User: Which surface of the target does this minibinder cover? The target is a pyridoxamine 5'-phosphate oxidase family protein from Fundidesulfovibrio.

Target: MMAYCPRTEAHMPIPDDMARLILTQGSGVLSTSADDVPHASLMSYAPEPDLTYIHMATPASTRKWANLGRNPRLALLVDDRCETREGTGPTSALTVGGTHVPVLDPQEKRRILDMLVARHPRLADFLSGEGMEVIRLKPSWMLHLSGPDRINFIDLQKK

Starting binder: QFSPFSADEIVNWATVVVESYLAAGDVDKARSALLRIMDVYKGSKAEPRLKELLKAVDEIKRRQQ

Predicted structure:
Amino acid sequence: MMAYCPRTEAHMPIPDDMARLILTQGSGVLSTSADDVPHASLMSYAPEPDLTYIHMATPASTRKWANLGRNPRLALLVDDRCETREGTGPTSALTVGGTHVPVLDPQEKRRILDMLVARHPRLADFLSGEGMEVIRLKPSWMLHLSGPDRINFIDLQKK
Amino acid sequence: QFSPFSADEIVNWATVVVESYLAAGDVDKARSALLRIMDVYKGSKAEPRLKELLKAVDEIKRRQQ
């Protein structure tokens, strides 16, 4: 059965189940590409609470950073795999697609790094490293898969 | 609801978020962000401390009005 996600208008809030997944999880798979060559990597992230942006960081020497310099389109796949008490696999997955919005203001870069450290204190030394760059994902669509037939798509830019 | 974060980690993150908006002079954004975090973590061990943070933000907001 082809997936169908009825769209709501561009003024639609992000559905609570999607927002909750982003706001309660801490890592996901970042997809980037250049010259039709995809790249995937596991990333720790920190969201803005209103989900206007989702933040990540990476050394400037990485493939994901080089890709984003050529193509700002990216996606972040998040699931609920952190089920340590039960040992079961994830029950839902959310793909957040959008673009990288360059962070040019040093004060904003500092703020983003502080949020990442607060969310992921074990990364403090890594995030303080020389050549660290911040990724600022602006969501433009989301795709939520919560079962074999349960697919919900939203377009955050359409009416 | 499942989250990899402890109550201390949730509160620490919320505090940094709130403080960053307050430093930018936007107490309304700080409050809105905190309410969103509190809604997500309603019923968790973090909730009482998040409520104390909200009281502090509301006090700052009242002083600025």

Reply: The binder's opening loop lies along target T24 to G26, its first helix meets the target helix running through R111 and R119, and its second covers target R20 and L23. Both helices rest on target P49. All structures and binding effects here are computed, not measured.

User: Does F5E+R36I weaken or strengthen binding?

Reply: Loop residue F5 lies against target T24, Q25, G26, R119 and H120, and second-helix R36 against target L23 and P49. Predicted binding weakens greatly. E5 forms a salt bridge with target R119 and I36 meets target P49 and D50, but neighbouring loop contacts disappear. A charge at position 5 may unsettle the loop.

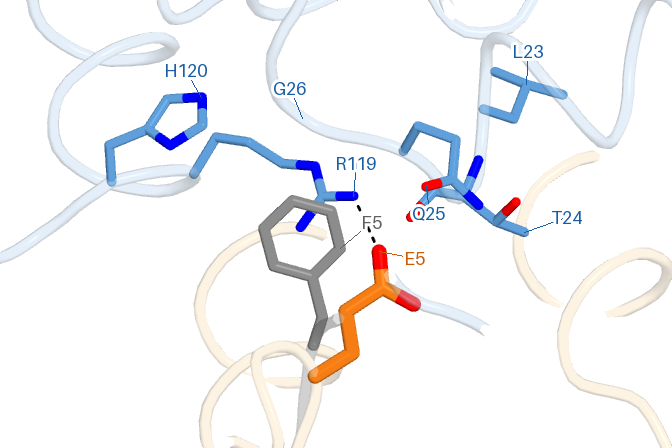
F5E near target T24 and R119, with the old side chain gray, the new one orange and target residues blue. In every panel, a dashed line is a polar contact in that particular model; the text counts only contacts that most of the models share.

User: How does Q1N+W13Y alter recognition of the target?

Reply: Terminal Q1 grazes target R20 and T24, while first-helix W13 rests on target P47, A118 and R119. Predicted recognition worsens sharply. The mutant cannot be placed reliably, so contacts offer no explanation.

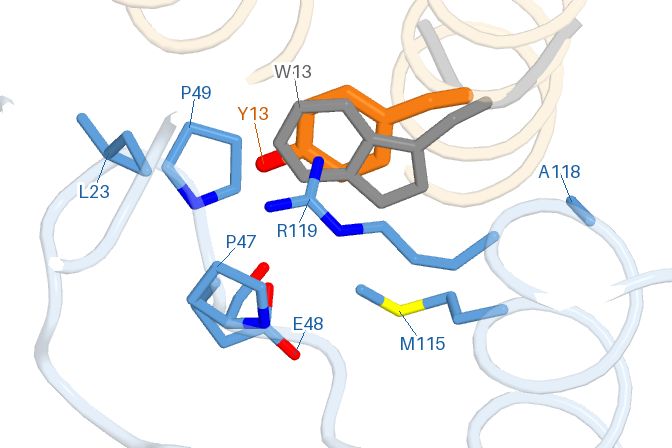
W13Y laid onto the earlier pose, near target P47, A118 and R119.

User: Were the binder to carry Y21F+D39G, how would it fare?

Reply: First-helix Y21 hydrogen-bonds to target E48, and second-helix D39 forms a salt bridge with target R20. It is expected to fare worse than the starting design. Both interactions vanish with the hydroxyl and carboxylate, and either loss could be responsible.

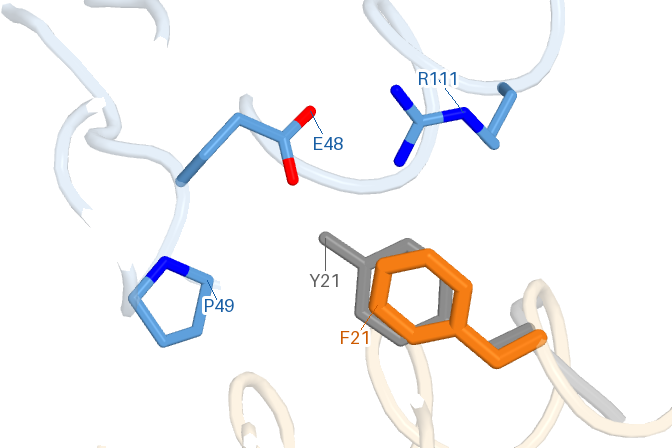
Y21F beside target E48, P49 and R111.

User: Does S32R+Y41F weaken or strengthen binding?

Reply: In the second helix, S32 has no lasting target contact, while Y41 touches target T24 and hydrogen-bonds to the backbone of target L23. Predicted binding strengthens, making this the best design so far. F41 keeps the packing without the bond, and R32 stays unengaged. The contacts do not explain the gain.

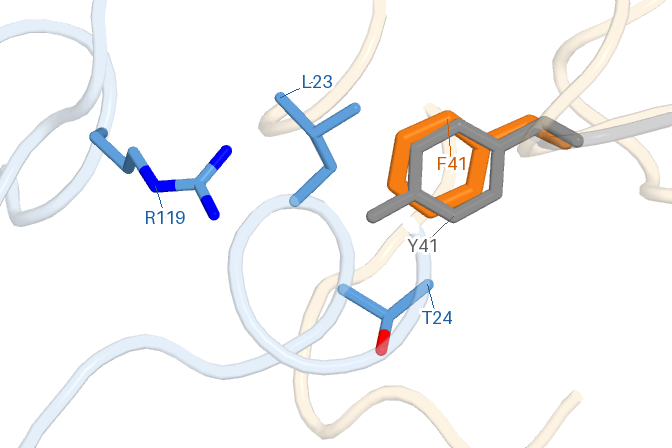
Y41F beside target L23 and T24.

User: On that background, how does F5M+V16G+Y21F alter recognition?

Reply: F5 spans target T24 and R119, first-helix V16 sits on target D114, M115 and A118, and Y21 bonds to target E48. Modelled recognition worsens. M5 keeps only target R119, while G16 and F21 hardly reach the surface. Lost packing, the missing hydroxyl or glycine's flexibility could each contribute.

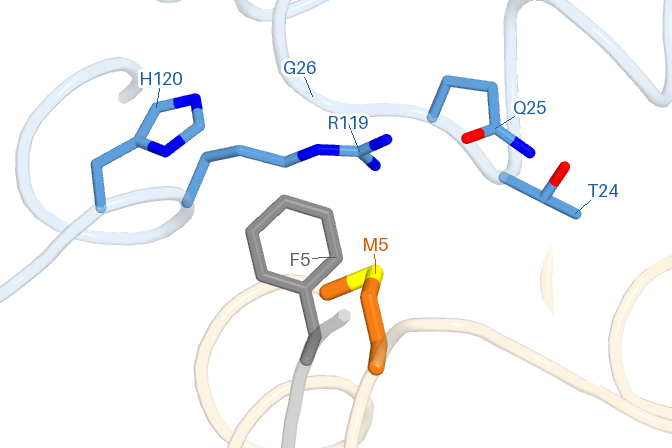
F5M near target T24, R119 and H120.

User: How would a K29N+D39L mutant fare?

Reply: Second-helix K29 brushes target D50, and D39 pairs with target R20 near the like-charged D16. It is predicted to fall far below the best design so far. Neither new residue holds a contact, and first-helix bonds to target E48 and R111 disappear. Losing the salt bridge is a plausible cause.

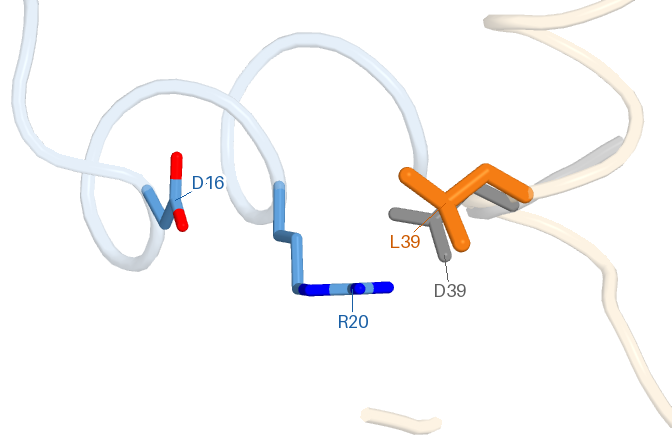
D39L beside target D16 and R20.

User: Does D39E+V40Q+F41H weaken or strengthen binding?

Reply: These second-helix residues meet target R20, L23 and T24, respectively. Computed binding weakens greatly, and no dependable arrangement emerges. Polar replacements for V40 and F41 may suit this patch poorly, though no contacts confirm that.

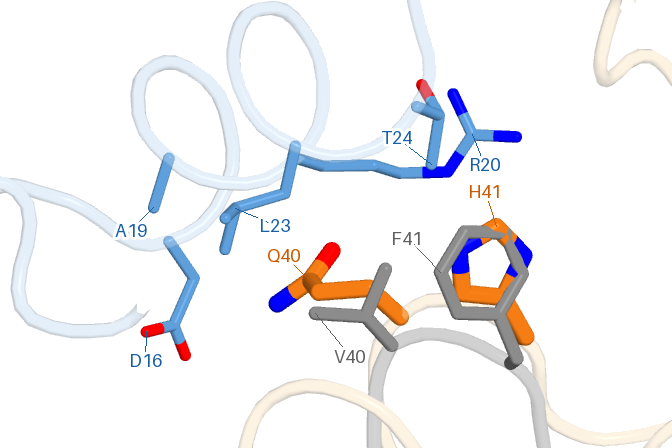
V40Q+F41H near target R20, L23 and T24.

User: How does R36L+F41L alter recognition?

Reply: R36 lies on target L23 and P49, bonding to the latter's backbone, and F41 touches target T24. Predicted recognition worsens. L36 meets target P49 and D50, but L41 loses contact and binder D39 loses its salt bridge. Leucine may be too short at position 41.

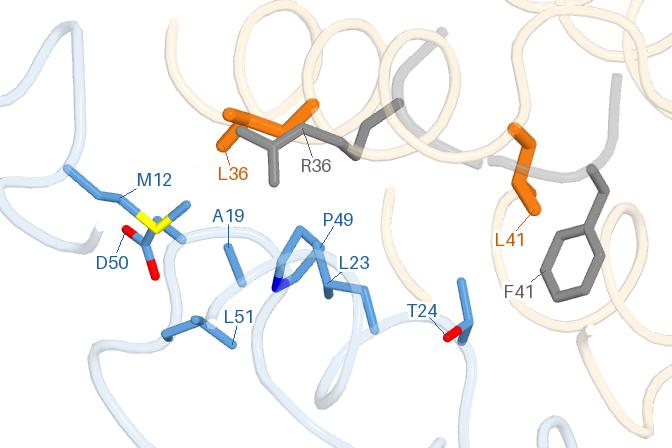
R36L+F41L near target L23, T24, P49 and D50.

User: Were the binder to carry W13Y+R36I+M38A, how would it fare?

Reply: W13 covers target P47, P49, A118 and R119, R36 meets target L23 and P49, and second-helix M38 has no stable partner. The mutant is predicted to fare better and becomes the best design so far. Y13 nestles against target P47 and R119 and hydrogen-bonds to the P47 backbone, I36 meets target P49 and D50, and A38 stays free. The new bond may help, though no substitution is isolated. W13Y and R36I each appeared in a losing mutant, so context matters.

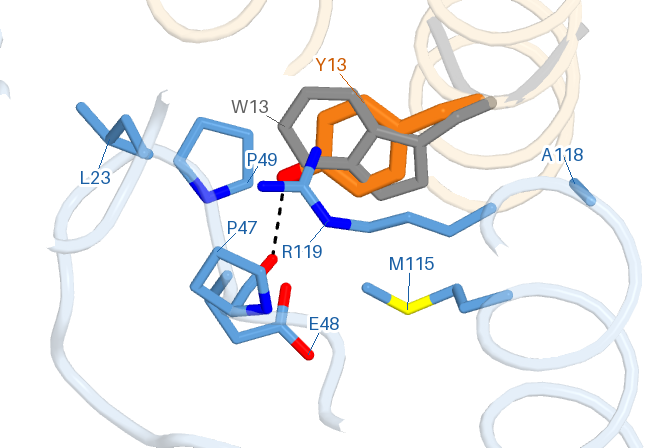
W13Y near target P47, P49 and R119.

User: From there, does S20T+K29E weaken or strengthen binding?

Reply: First-helix S20 rests on target R111, and K29 skims target D50. Predicted binding weakens greatly. T20 keeps its partner, E29 grazes target R7, and binder V17 leaves target M115. An acid near target D50, or a branched residue at binder position 20, may shift the helices.

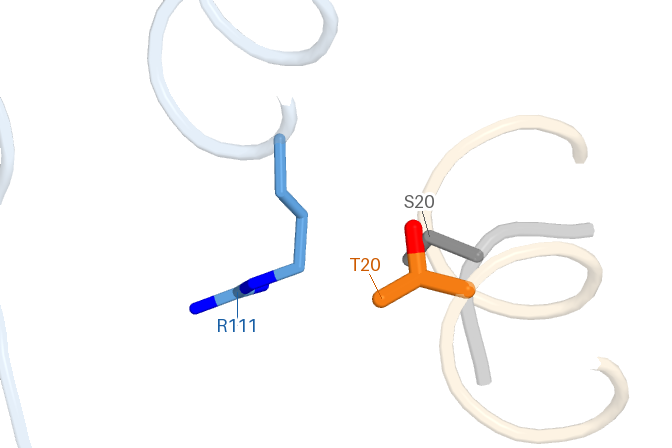
S20T beside target R111.

User: How does F5L+N12S alter recognition?

Reply: F5 still touches target T24 to G26, R119 and H120, while first-helix N12 only brushes target A118. Modelled recognition improves, and both substitutions carry forward. L5 keeps just target R119, and S12 settles against target A118. The smaller serine may fit more closely, and the ring at position 5 appears dispensable.

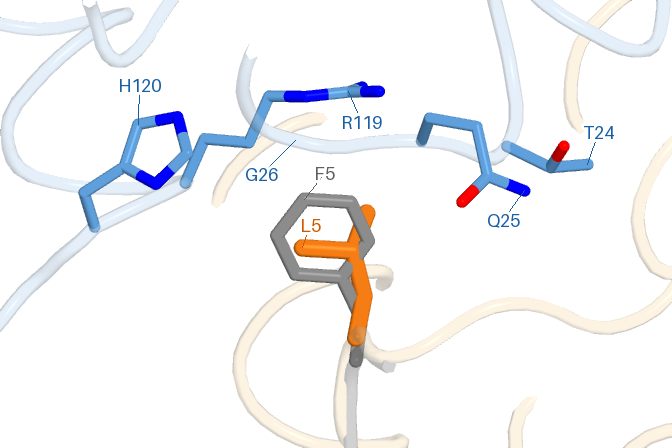
F5L near target T24, R119 and H120.

User: How would E9P+S20A+V40M fare against that design?

Reply: First-helix E9 lies on target R119 and P121, S20 on target R111, and V40 on target L23. The prediction is far worse, with no trustworthy placement. Proline may disturb the helix, but the other substitutions could also be responsible.

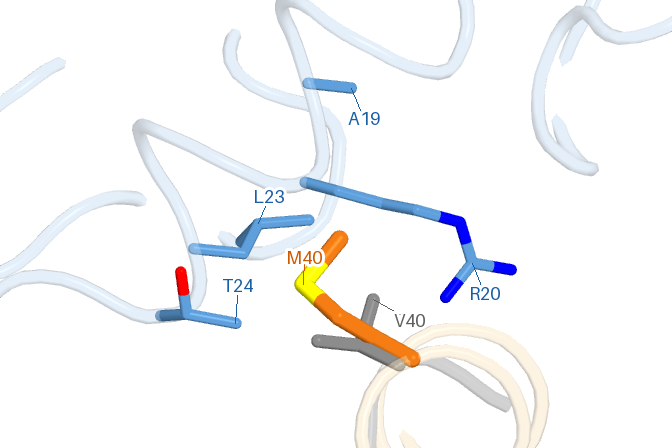
V40M laid onto the earlier pose, near target R20 and L23.

User: Does Q1F+E9R+I37V weaken or strengthen binding?

Reply: Q1 now touches target L21 and T24 and hydrogen-bonds to target E83. E9 meets target R119 and P121, and second-helix I37 meets target P49. Predicted binding weakens. R9 bonds to target R119 and H120, and V37 keeps its partner, but binder F1 and F2 move toward target S27 and L42. Displacing the loop may cost more than the new contacts return.

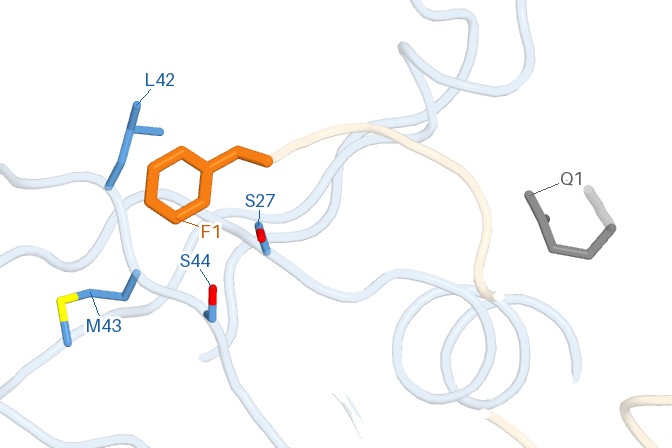
Q1F near target S27 and L42, with the old binder laid onto the new pose.

User: How does S12F+R32F alter recognition?

Reply: S12 sits against target A118, and R32 has no regular partner. Computed recognition worsens sharply. F12 still meets target A118, and F32 only grazes target P6. The contacts explain little, though a ring may crowd position 12.

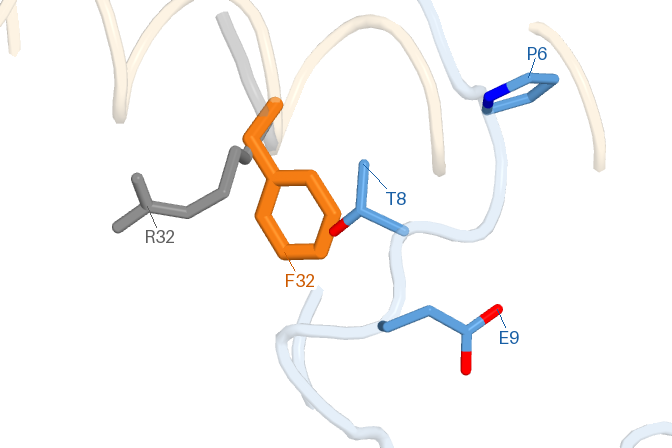
R32F near target P6, T8 and E9.

User: Were the binder to carry L5R+D39N, how would it fare?

Reply: L5 leans on target R119, and D39 pairs with target R20. It is expected to fare far worse than the best design so far. R5 touches target R119 and bonds to its backbone but brings like charges together. N39 loses the salt bridge, and binder Q1 loses its contacts. Either change in charge could be costly.

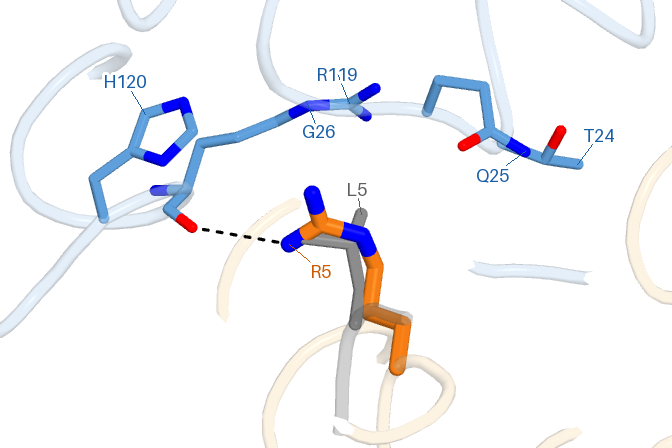
L5R near target T24, R119 and H120.

User: Does Q1N+P4E+F41L weaken or strengthen binding?

Reply: Q1 meets target L21, T24 and E83, loop residue P4 meets target Q25 and C82, and F41 meets target T24. Modelled binding weakens greatly. E4 gains hydrogen bonds to target T24, G26 and S27, yet N1 and L41 disengage. Binder D39 loses its salt bridge, as in the earlier F41L mutant, suggesting that the ring helps position that end of the helix.

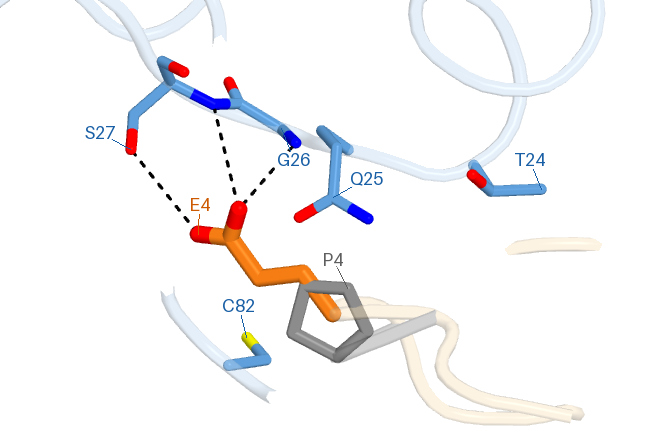
P4E near target Q25, G26, S27 and C82.

User: How does Q1F+V16E+V40L alter recognition?

Reply: Q1 bonds to target E83, V16 covers target D114, M115 and A118, and V40 touches target L23. Predicted recognition is much worse, and the mutant's position is uncertain. Repulsion between binder E16 and target D114 is one possible cause.

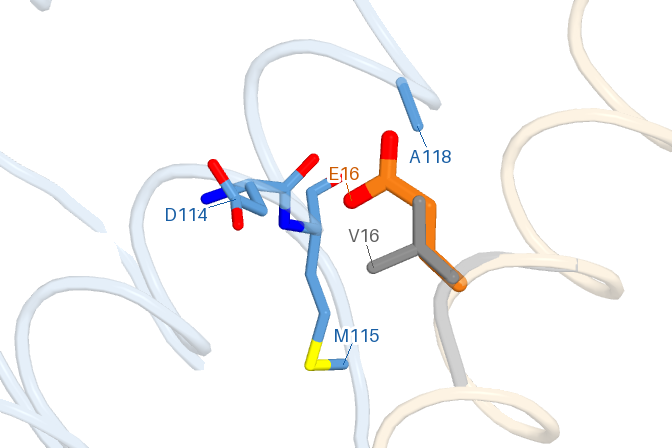
V16E laid onto the earlier pose, near target D114, M115 and A118.

User: How would F2Y+Y13F+K29M fare?

Reply: Loop residue F2 touches target C82 and E83, and its backbone bonds to target Q25. Y13 bonds to target P47, and K29 brushes target D50. The prediction is far worse than for the best design so far. Y2 and Q1 detach, F13 contacts target P47, M115 and R119 without the bond, and M29 changes little. The loosened loop and missing hydroxyl may both matter.

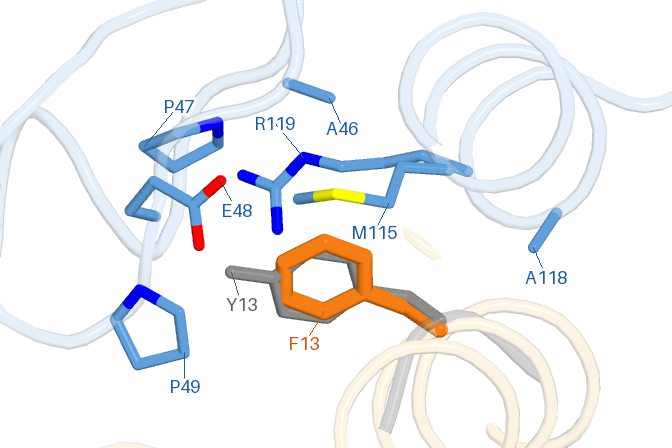
Y13F near target P47, M115 and R119.

User: Which design is best overall?

Reply: The one carrying F5L+N12S+W13Y+S32R+R36I+M38A+Y41F. It is predicted to bind far better than the start, with a confidently modelled interface.

Final binder: QFSPLSADEIVSYATVVVESYLAAGDVDKARRALLIIADVFKGSKAEPRLKELLKAVDEIKRRQQ

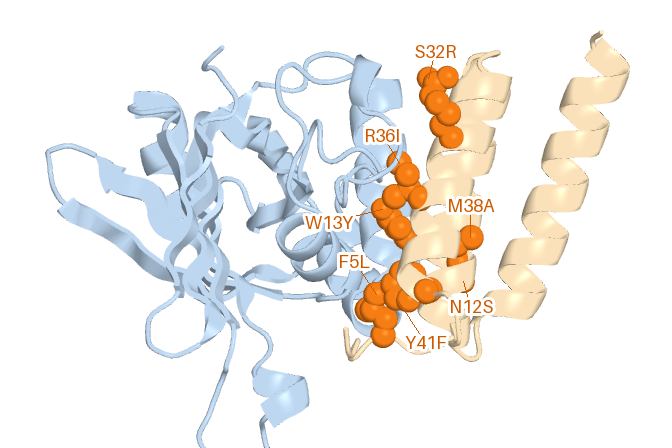
The final complex, with the target pale blue, the binder pale orange and side chains that differ from the start as orange spheres.

User: What does this target want from a binder?

Reply: Substitutions always came in groups, so individual preferences are inferences. In the binder's loop, the predictions favor Q1, F2, S3 and P4 along target T24, Q25, C82 and E83, with uncharged L5 against target R119.

In the first helix, they favor small S12 against target A118, nonpolar V16 and V17 around target M115, and tyrosines at 13 and 21, whose hydroxyls can reach the target's P47 backbone and E48. Binder E9 and S20 add packing on target R119 and R111, respectively.

In the second helix, they favor nonpolar A33, I36 and I37 over target P49, acidic D39 opposite target R20, and hydrophobic V40 and F41 on target L23 and T24.

They argue against a charge at binder position 5 or 16, bulk at 12, proline or glycine at the helical contacts tried, and giving up D39 or F41. Extra hydrogen bonds do not appear to pay when the loop loses its established contacts.